# Varying a nanobody against a Rhizobium/Agrobacterium aldolase

Target, an aldolase from the Rhizobium/Agrobacterium group (possibly one domain of it): MYALRERGRALEDKFAYDQSFQFRAEARRNKLMGLWAASLLGVADADGYVQDLVSFTLDDKTLHDIATKLRHDFDAAGIAVTDEQLQAKMHDLLIEVVKEMQTA

Starting binder, a nanobody (VHH): EVQLVESGGGLVKPGGSLRLSCAASGFTSSIKTMAWFRQAPGKEREFVSAIIGSDIILYADSVKGRFTISRDNAKNSLYLQMNSLRAEDTAVYYCAASRRIPDEYDDPSKYSYWGQGTLVTVSS

Predicted complex (target, then binder):
């Protein structure tokens, strides 16, 4: 009986930790997506571009999907990045971020 | 362990070109970020260029359009092609590496491995 109750509390604590971890991982992934995009676009101020992009994704009146913003910027600049390449990059960067956060 | 060795520095006239090389050895497969920094006499070490992961390439504003960073994974080497050199480019150039993807790519404290430096002098 004690083992089942302790497992229940452990799962609740892990779930709360996992939600916080996921939020931090996605935030860091979005920063890296911004740096990647700034590199491709050749922007003069990479840090400013990233700051604007991150602010865009945190605005609750704006679509939270970073991909939509990046699609518009790439299209405006004539950069040939397909939707499949964009989603693959988001996935790959998230994997790398998670690995770094888990292996401190 | 990772060791970095720079080469290619020298004396060049304004408007000239140099190509710096950085040979990496040891456990290089763990390296995720490589960068060039430079330090002029009496100044702080400053960011020049970086490759983060395989395809994120960044430059300091002062070198954009004149410098090109590149990497040859087969030779475990990082390069910096420097064109249209100016007197203010005079500095010791350092190769740096990290096993992490740094949040602050232009902060020298985020890099664990450093070469000895190679001197570039741009003078008439």
């Amino acid at each position: 009986m004690y083992a089942l109750r302790e497992r229940g509390r452990a799962l609740e604590d892990k779930f709360a930790y996992d939600q916080s971890f996921q939020f931090r991982a996605e935030a860091r992934r979005n920063k890296l997506m911004g740096l990647w995009a700034a590199s491709l676009l050749g922007v003069a101020d990479a840090d400013g571009y990233v700051q604007d992009l991150v602010s865009f994704t945190l605005d609750d009146k704006t679509l939270h999907d970073i991909a939509t913003k990046l699609r518009h910027d790439f299209d405006a600049a004539g950069i040939a990045v397909t939707d499949e390449q964009l989603q693959a990059k988001m996935h790959d960067l998230l994997i790398e971020v998670v690995k770094e956060m888990q292996t401190a | 362990e990772v060791q970095l060795v720079e080469s290619g520095g020298g004396l060049v006239k304004p408007g000239g070109s140099l190509r710096l090389s950085c040979a990496a050895s040891g456990f290089t497969s763990s390296i995720k970020t490589m960068a060039w920094f430079r330090q002029a006499p009496g100044k702080e070490r400053e960011f020049v260029s970086a490759i983060i992961g395989s395809d994120i390439i960044l430059y300091a504003d002062s070198v954009k359009g004149r410098f090109t960073i590149s990497r040859d994974n087969a030779k475990n080497s990082l390069y910096l092609q420097m064109n249209s050199l100016r007197a203010e480019d005079t500095a010791v150039y350092y190769c740096a590496a990290s096993r992490r993807i740094p949040d602050e790519y232009d902060d020298p404290s985020k890099y664990s491995y450093w070469g000895q430096g190679t001197l570039v002098t741009v003078s008439s």

The site was largely helical, with the target's hydrophobic L32, L35 and W36 lying among charged residues such as R28, K31, D47, K89, E96 and E100. The nanobody met it mainly through its second and third binding loops, CDR2 and CDR3, with some contact from CDR1 and the framework. Numbering runs sequentially along each chain and follows no antibody scheme.

All structures and binding outcomes here came from computation, not measurement. Each design was made from the best design so far and compared with it, and every mutation was in the binder.

## Design 1: T33A

T33A came out ahead of the starting design in the prediction and was carried forward. Neither threonine nor the smaller alanine at this CDR1 position kept up any contact with the target. Elsewhere, binder R100 gained a hydrogen bond to the backbone of target E100. Alanine may have let the loops settle differently, but the contacts gave no direct explanation.

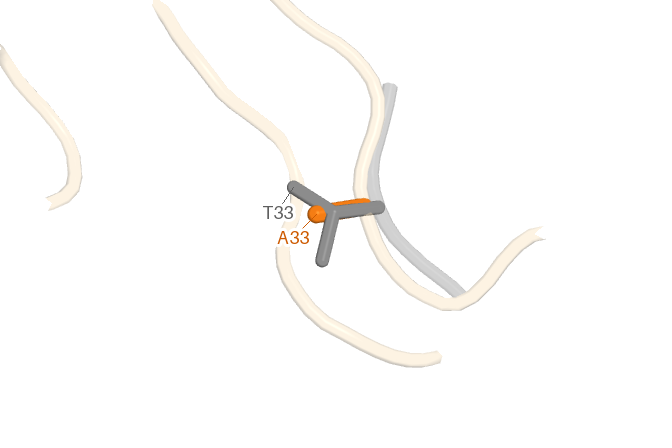
T33A is shown with the old side chain in gray and the new one in orange; target residues, blue in close-ups, were too distant to be drawn here. In every panel, a dashed line is a polar contact in that particular model; the description keeps to bonds found in a majority of the models.

## Design 2: I101P

With I101P, the design fell far behind in the prediction. Binder I101, in CDR3, had packed against target L32, E96 and E100 and made backbone hydrogen bonds with target R28 and E100. With proline, the nanobody could not be placed reliably on the target. Proline has no amide hydrogen to donate and restricts the backbone, so it probably disturbed both the bonding and the shape of the loop.

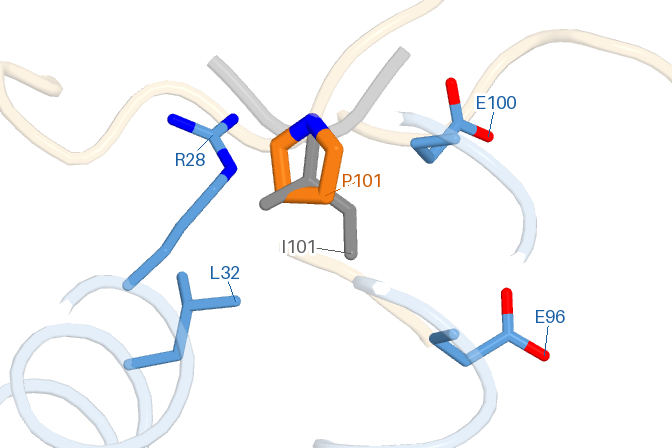
I101P is shown with target R28, L32, E96 and E100.

## Design 3: I56R+I101L+Y105G

The prediction put I56R+I101L+Y105G far behind the best design so far. Besides the contacts of binder I101, this altered positions where I56 had rested on target L35 and W36, and Y105 on target L35 and D47, with a hydrogen bond to the latter. No dependable binding arrangement emerged. A charge beside hydrophobic residues and the removal of an aromatic ring were both plausible costs, but the three mutations could not be separated.

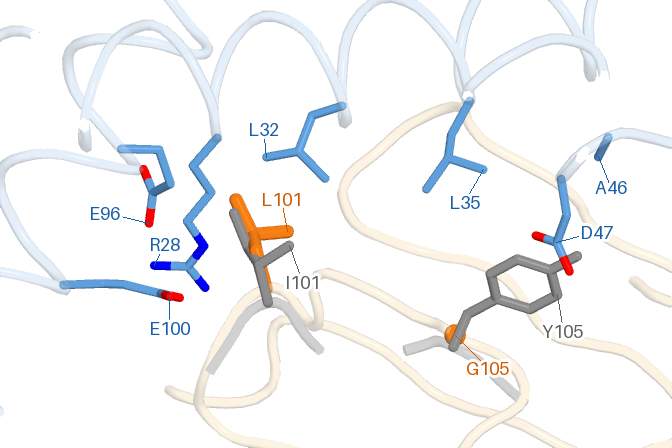
I101L and Y105G are laid onto the earlier design's pose, near target R28, L32, L35, D47 and E100.

## Design 4: D55P

D55P also came out far behind in the prediction. The binder's aspartate, in CDR2, had formed a salt bridge with target K89 and a hydrogen bond with target W36. Proline's side chain can do neither, and the modelled complex became uncertain. The cause could have been the lost polar contacts, a distorted loop, or both.

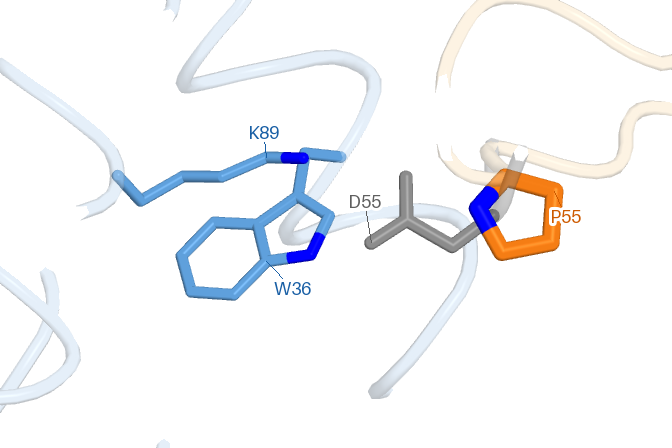
D55P is laid onto the earlier design's pose beside target W36 and K89.

## Design 5: I101F

I101F moved ahead in the prediction, making T33A+I101F the best design so far. Phenylalanine kept isoleucine's packing against target L32, E96 and E100, and the backbone hydrogen bonds with target R28 and E100. Hydrogen bonds from binder D55 to target W36 and from binder R100 to the target E100 backbone disappeared. The larger ring may have covered the same surface more fully, although the contacts alone did not account for the gain.

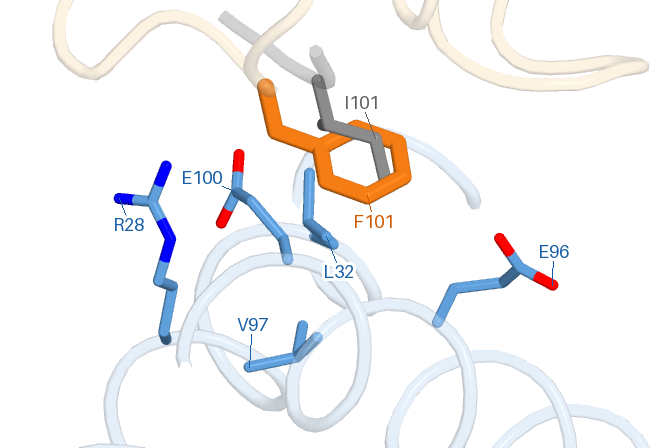
I101F appears among target R28, L32, E96, V97 and E100.

## Design 6: I52E+F101N+Y105M

The combination I52E+F101N+Y105M landed far behind in the prediction. Binder I52 had grazed target L32 and L35, F101 had packed on target L32, E96 and E100, and Y105 had lain against target L35 and D47. Afterwards, no convincing complex was found. Charged or polar groups at 52 and 101 probably suited this leucine-rich surface poorly, and losing the ring at 105 may have added to the cost.

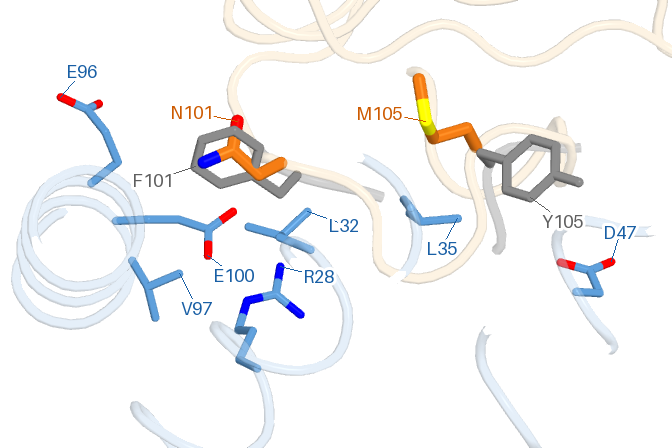
F101N and Y105M are overlaid on the earlier design's pose, with target residues including L32, L35, D47 and E100.

## Design 7: G53L+F101I+K110E

G53L+F101I+K110E came out ahead in the prediction. Since position 101 returned to isoleucine, the best design so far now carried T33A+G53L+K110E.

Binder G53 had made no lasting contact, whereas leucine packed against target E96. I101 retained the partners F101 had, and position 110 stayed off the target. Elsewhere, binder E104 gained a salt bridge with target K31, and binder R100 stopped packing on target A104. The leucine was a plausible contributor, because glutamate offers nonpolar carbons below its charged tip, but this design isolated none of the mutations.

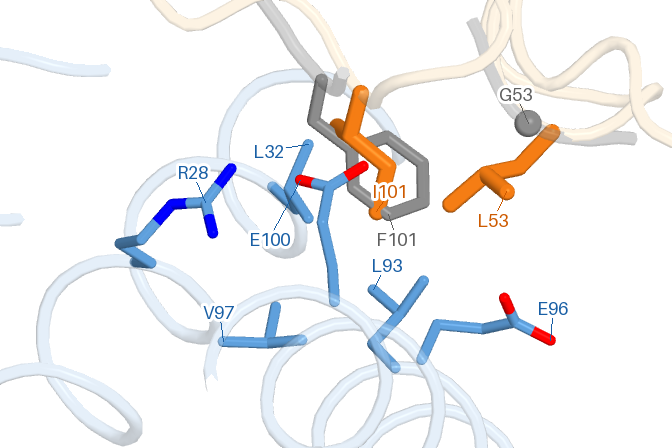
F101I and G53L are shown with target R28, L32, L93, E96, V97 and E100.

## Design 8: L53N

L53N fell behind the best design so far in the prediction. Where leucine had packed on target E96, asparagine only brushed target K89, L93 and E96, and binder I101 also lost its packing on E96. Asparagine is close to leucine in size but polar, so the result suggested that nonpolar contact was useful at position 53.

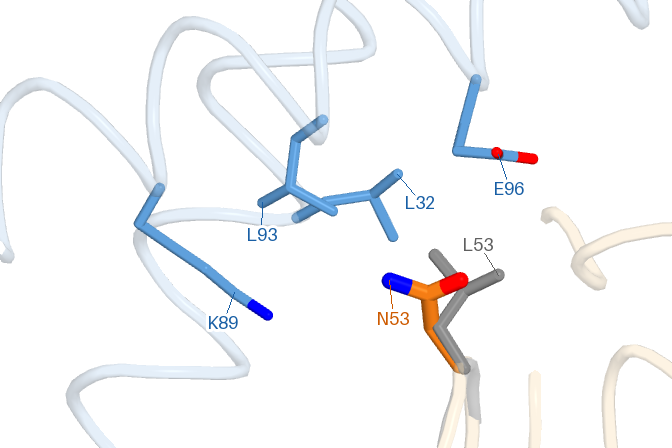
L53N appears beside target L32, K89, L93 and E96.

## Design 9: A33S+S98G+R99L

A33S+S98G+R99L came out about level in the prediction and was not kept. Binder positions 33 and 98 had no persistent target contact before or after, and leucine at 99 skimmed target E100 just as arginine had. These side chains contributed little to the interface, which probably explained the tolerance.

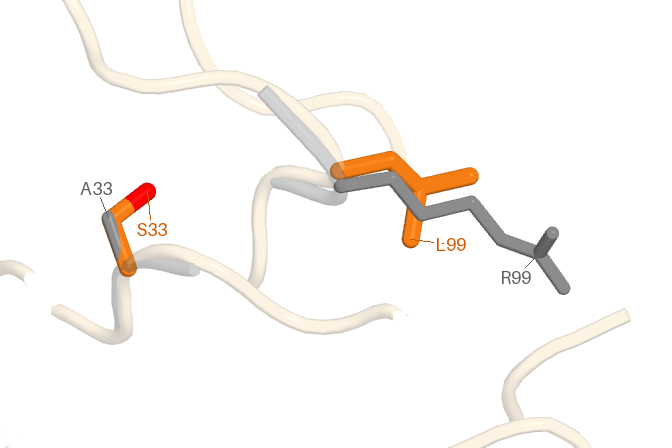
R99L and A33S are shown, with no target residue near enough to draw.

## Design 10: I101R

I101R dropped far behind in the prediction. Arginine still packed on target L32 and E100 and added a salt bridge with E100, but isoleucine's backbone hydrogen bonds and its packing on target E96 were gone. Binder D103 also lost its salt bridge with target R28 and its backbone hydrogen bond with target K31, while binder E104 lost its bridge to K31. The new charge pair apparently could not compensate for disruption along CDR3.

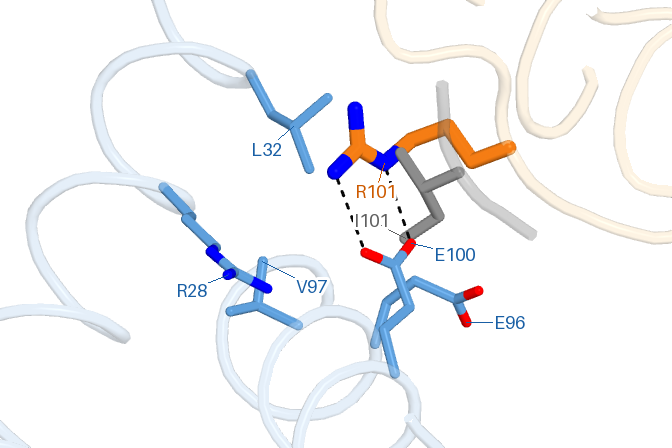
I101R is drawn with target R28, L32, E96, V97 and E100.

## Design 11: R99L

On its own, R99L left the prediction about even, and the best design so far stood. Both side chains made only glancing contact with target E100. The binder's arginine had formed no salt bridge there, so its charge seemed to add little despite the acidic neighbour.

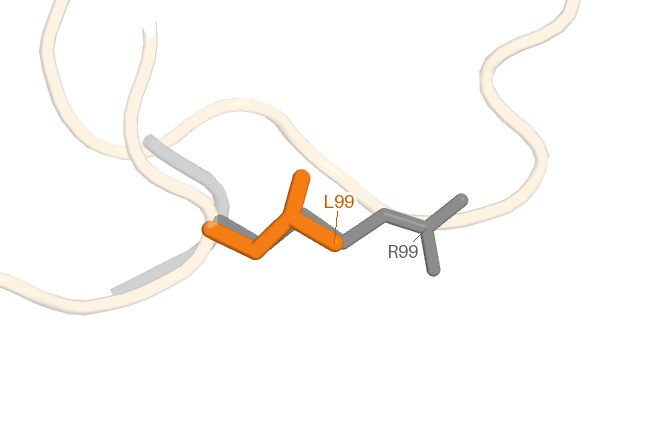
R99L is shown without target residues, none being close enough to draw.

## Design 12: L58Y

The L58Y design came out far behind in the prediction. Binder L58 had packed against target L35. Tyrosine kept that contact, reached target S39 and A46, and hydrogen-bonded to the L35 backbone. Meanwhile, binder I101 lost its packing on target E96, binder E104 its salt bridge with target K31, and binder Y105 its hydrogen bond with target D47. The bulkier residue may have gained local contacts by shifting CDR3 out of its preferred fit.

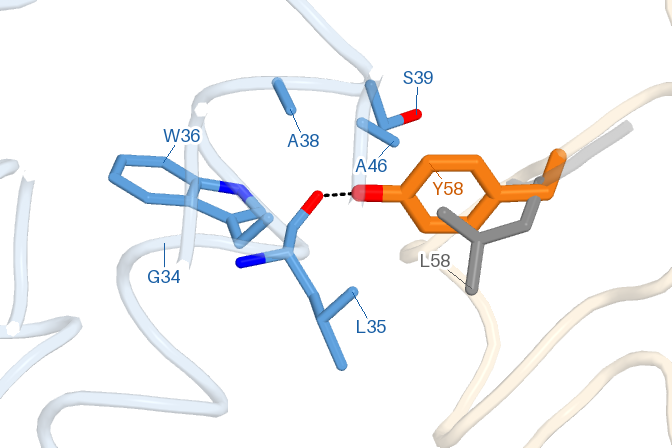
L58Y appears with target G34, L35, W36, A38, S39 and A46.

## Design 13: S98N+R99L+E104D

In the prediction, S98N+R99L+E104D roughly tied with the best design so far, which was retained. Binder positions 98 and 99 remained peripheral, while the shorter aspartate at 104 gave up the salt bridge with target K31. Binder I101 lost its packing on target E96, and binder R100 gained a hydrogen bond to the target E100 backbone. The bridge to K31 therefore looked dispensable, unless other changes offset its loss.

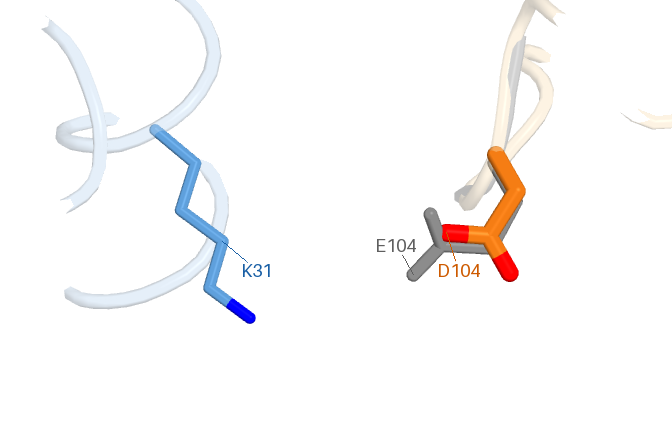
E104D is shown beside target K31.

## Design 14: I56K

I56K put the design far behind in the prediction. The binder's isoleucine had sat against target L35 and W36, and with lysine there was no trustworthy placement of the nanobody. Burying a charge against hydrophobic side chains costs it favourable contact with water. That was a likely reason here, and it also fitted the earlier design containing I56R.

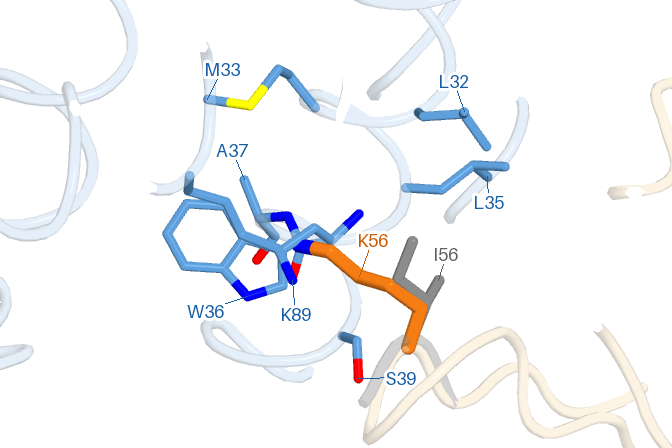
I56K is laid onto the earlier design's pose, near target L32, L35, W36, S39 and K89.

## Design 15: D55Q+L58V+I101L

Together, D55Q+L58V+I101L came out far behind in the prediction. At binder position 55, the salt bridge with target K89 became a hydrogen bond, and the shorter valine at 58 scarcely reached target L35. Leucine at 101 kept the backbone hydrogen bonds and the packing on target E100, but exchanged target L32 and E96 for V97.

Binder I56 gained packing on target L32, and binder R100 a salt bridge with target E100. Each mutation looked chemically mild, and their individual shares of the loss remained unknown.

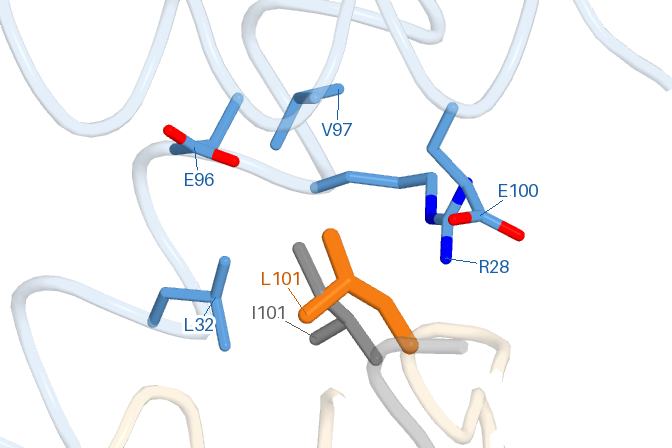
I101L is shown among target R28, L32, E96, V97 and E100.

## Design 16: Y105L

The prediction placed Y105L far behind. Leucine still packed on target L35 but lost tyrosine's packing and hydrogen bond with target D47. In the binder's CDR2, I56 gained contact with target L32, while I57 lost its backbone hydrogen bond with target S39 and L58 its packing on target L35. Tyrosine's reach across L35 and D47 may have helped to seat both loops.

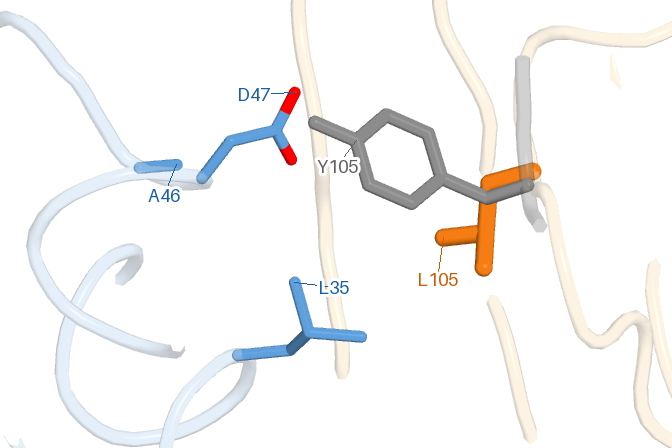
Y105L appears next to target L35, A46 and D47.

## Design 17: K32N+R100H+D103W

K32N+R100H+D103W came out behind in the prediction. Binder K32 had formed a salt bridge with target E96 while lying near the like-charged target K99, and asparagine engaged neither. Histidine at 100 barely reached target E100, on which arginine had packed.

Tryptophan at 103 packed on target R28, K31, L32 and V97 and kept the backbone hydrogen bond with K31, but gave up aspartate's salt bridge with R28. Binder I101 also lost its backbone hydrogen bond with target R28. The added packing apparently did not repay the combined losses.

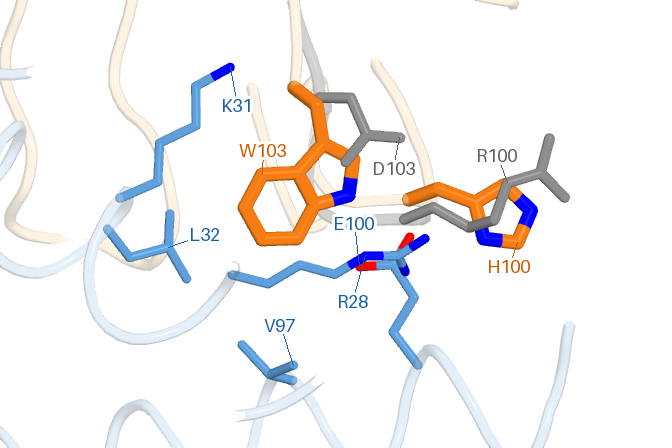
D103W and R100H are drawn with target R28, K31, L32, V97 and E100.

## Design 18: Y105I

With Y105I, the design trailed far behind in the prediction. Isoleucine only grazed target L35 and made none of tyrosine's contacts with target D47. Binder E104 lost its salt bridge with target K31, and binder D106 no longer lay near the like-charged target D47, a relief that seemed insufficient. As with leucine, hydrophobicity alone did not appear to replace the ring and its hydroxyl.

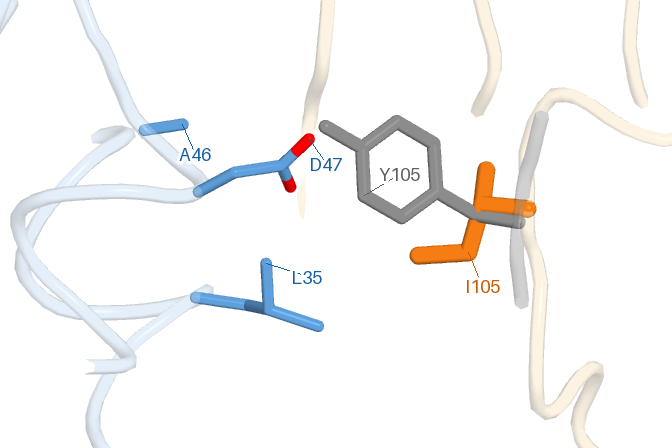
Y105I is shown with target L35, A46 and D47.

## Design 19: S30G+P108A+S112G

S30G+P108A+S112G ran about level in the prediction and was not carried forward. None of these binder positions had sustained contact with the target, before or after. The mutations could have loosened CDR1 and CDR3, but no net effect was apparent.

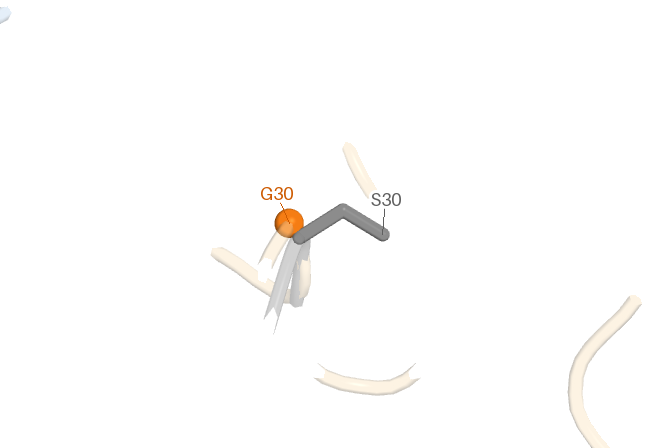
S30G is shown, with no target residue close enough to include.

## The best design overall

Design 7, carrying T33A+G53L+K110E, was the best of the series. It came out far ahead of the start in the prediction, and its interface was modelled with confidence.

Its sequence: EVQLVESGGGLVKPGGSLRLSCAASGFTSSIKAMAWFRQAPGKEREFVSAIILSDIILYADSVKGRFTISRDNAKNSLYLQMNSLRAEDTAVYYCAASRRIPDEYDDPSEYSYWGQGTLVTVSS

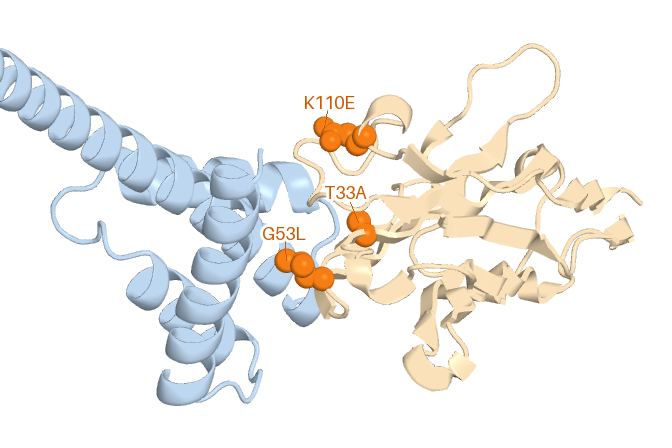
The whole final complex is shown with the target in pale blue, the binder in pale orange, and the side chains changed by T33A+G53L+K110E as orange spheres.

## What this target wants from a binder

The predictions favored nonpolar CDR2 side chains of moderate size: binder I56 against target L35 and W36, L58 against target L35, and L53 against target E96. In CDR3, they favored isoleucine or phenylalanine at 101, with its backbone hydrogen bonds to target R28 and E100 intact. Phenylalanine led in the direct comparison but was never tried alongside L53. At 105 they favored tyrosine, which spanned target L35 and D47.

Around this core, the best design paired binder D55 with target K89, binder D103 with target R28, and binder K32 with target E96. These charges looked worth keeping, though they were changed only in combinations or to proline. Away from the target, alanine was favored over threonine at binder position 33, while positions 30, 98, 99, 104, 108 and 112 tolerated the mutations tried.

The predictions went against proline at binder positions 55 and 101, positive charge at 56 and 101, asparagine at 53, tyrosine at 58, and aliphatic replacements at 105. Above all, they favored keeping CDR2 and CDR3 seated together over adding contacts at one position at the expense of the rest.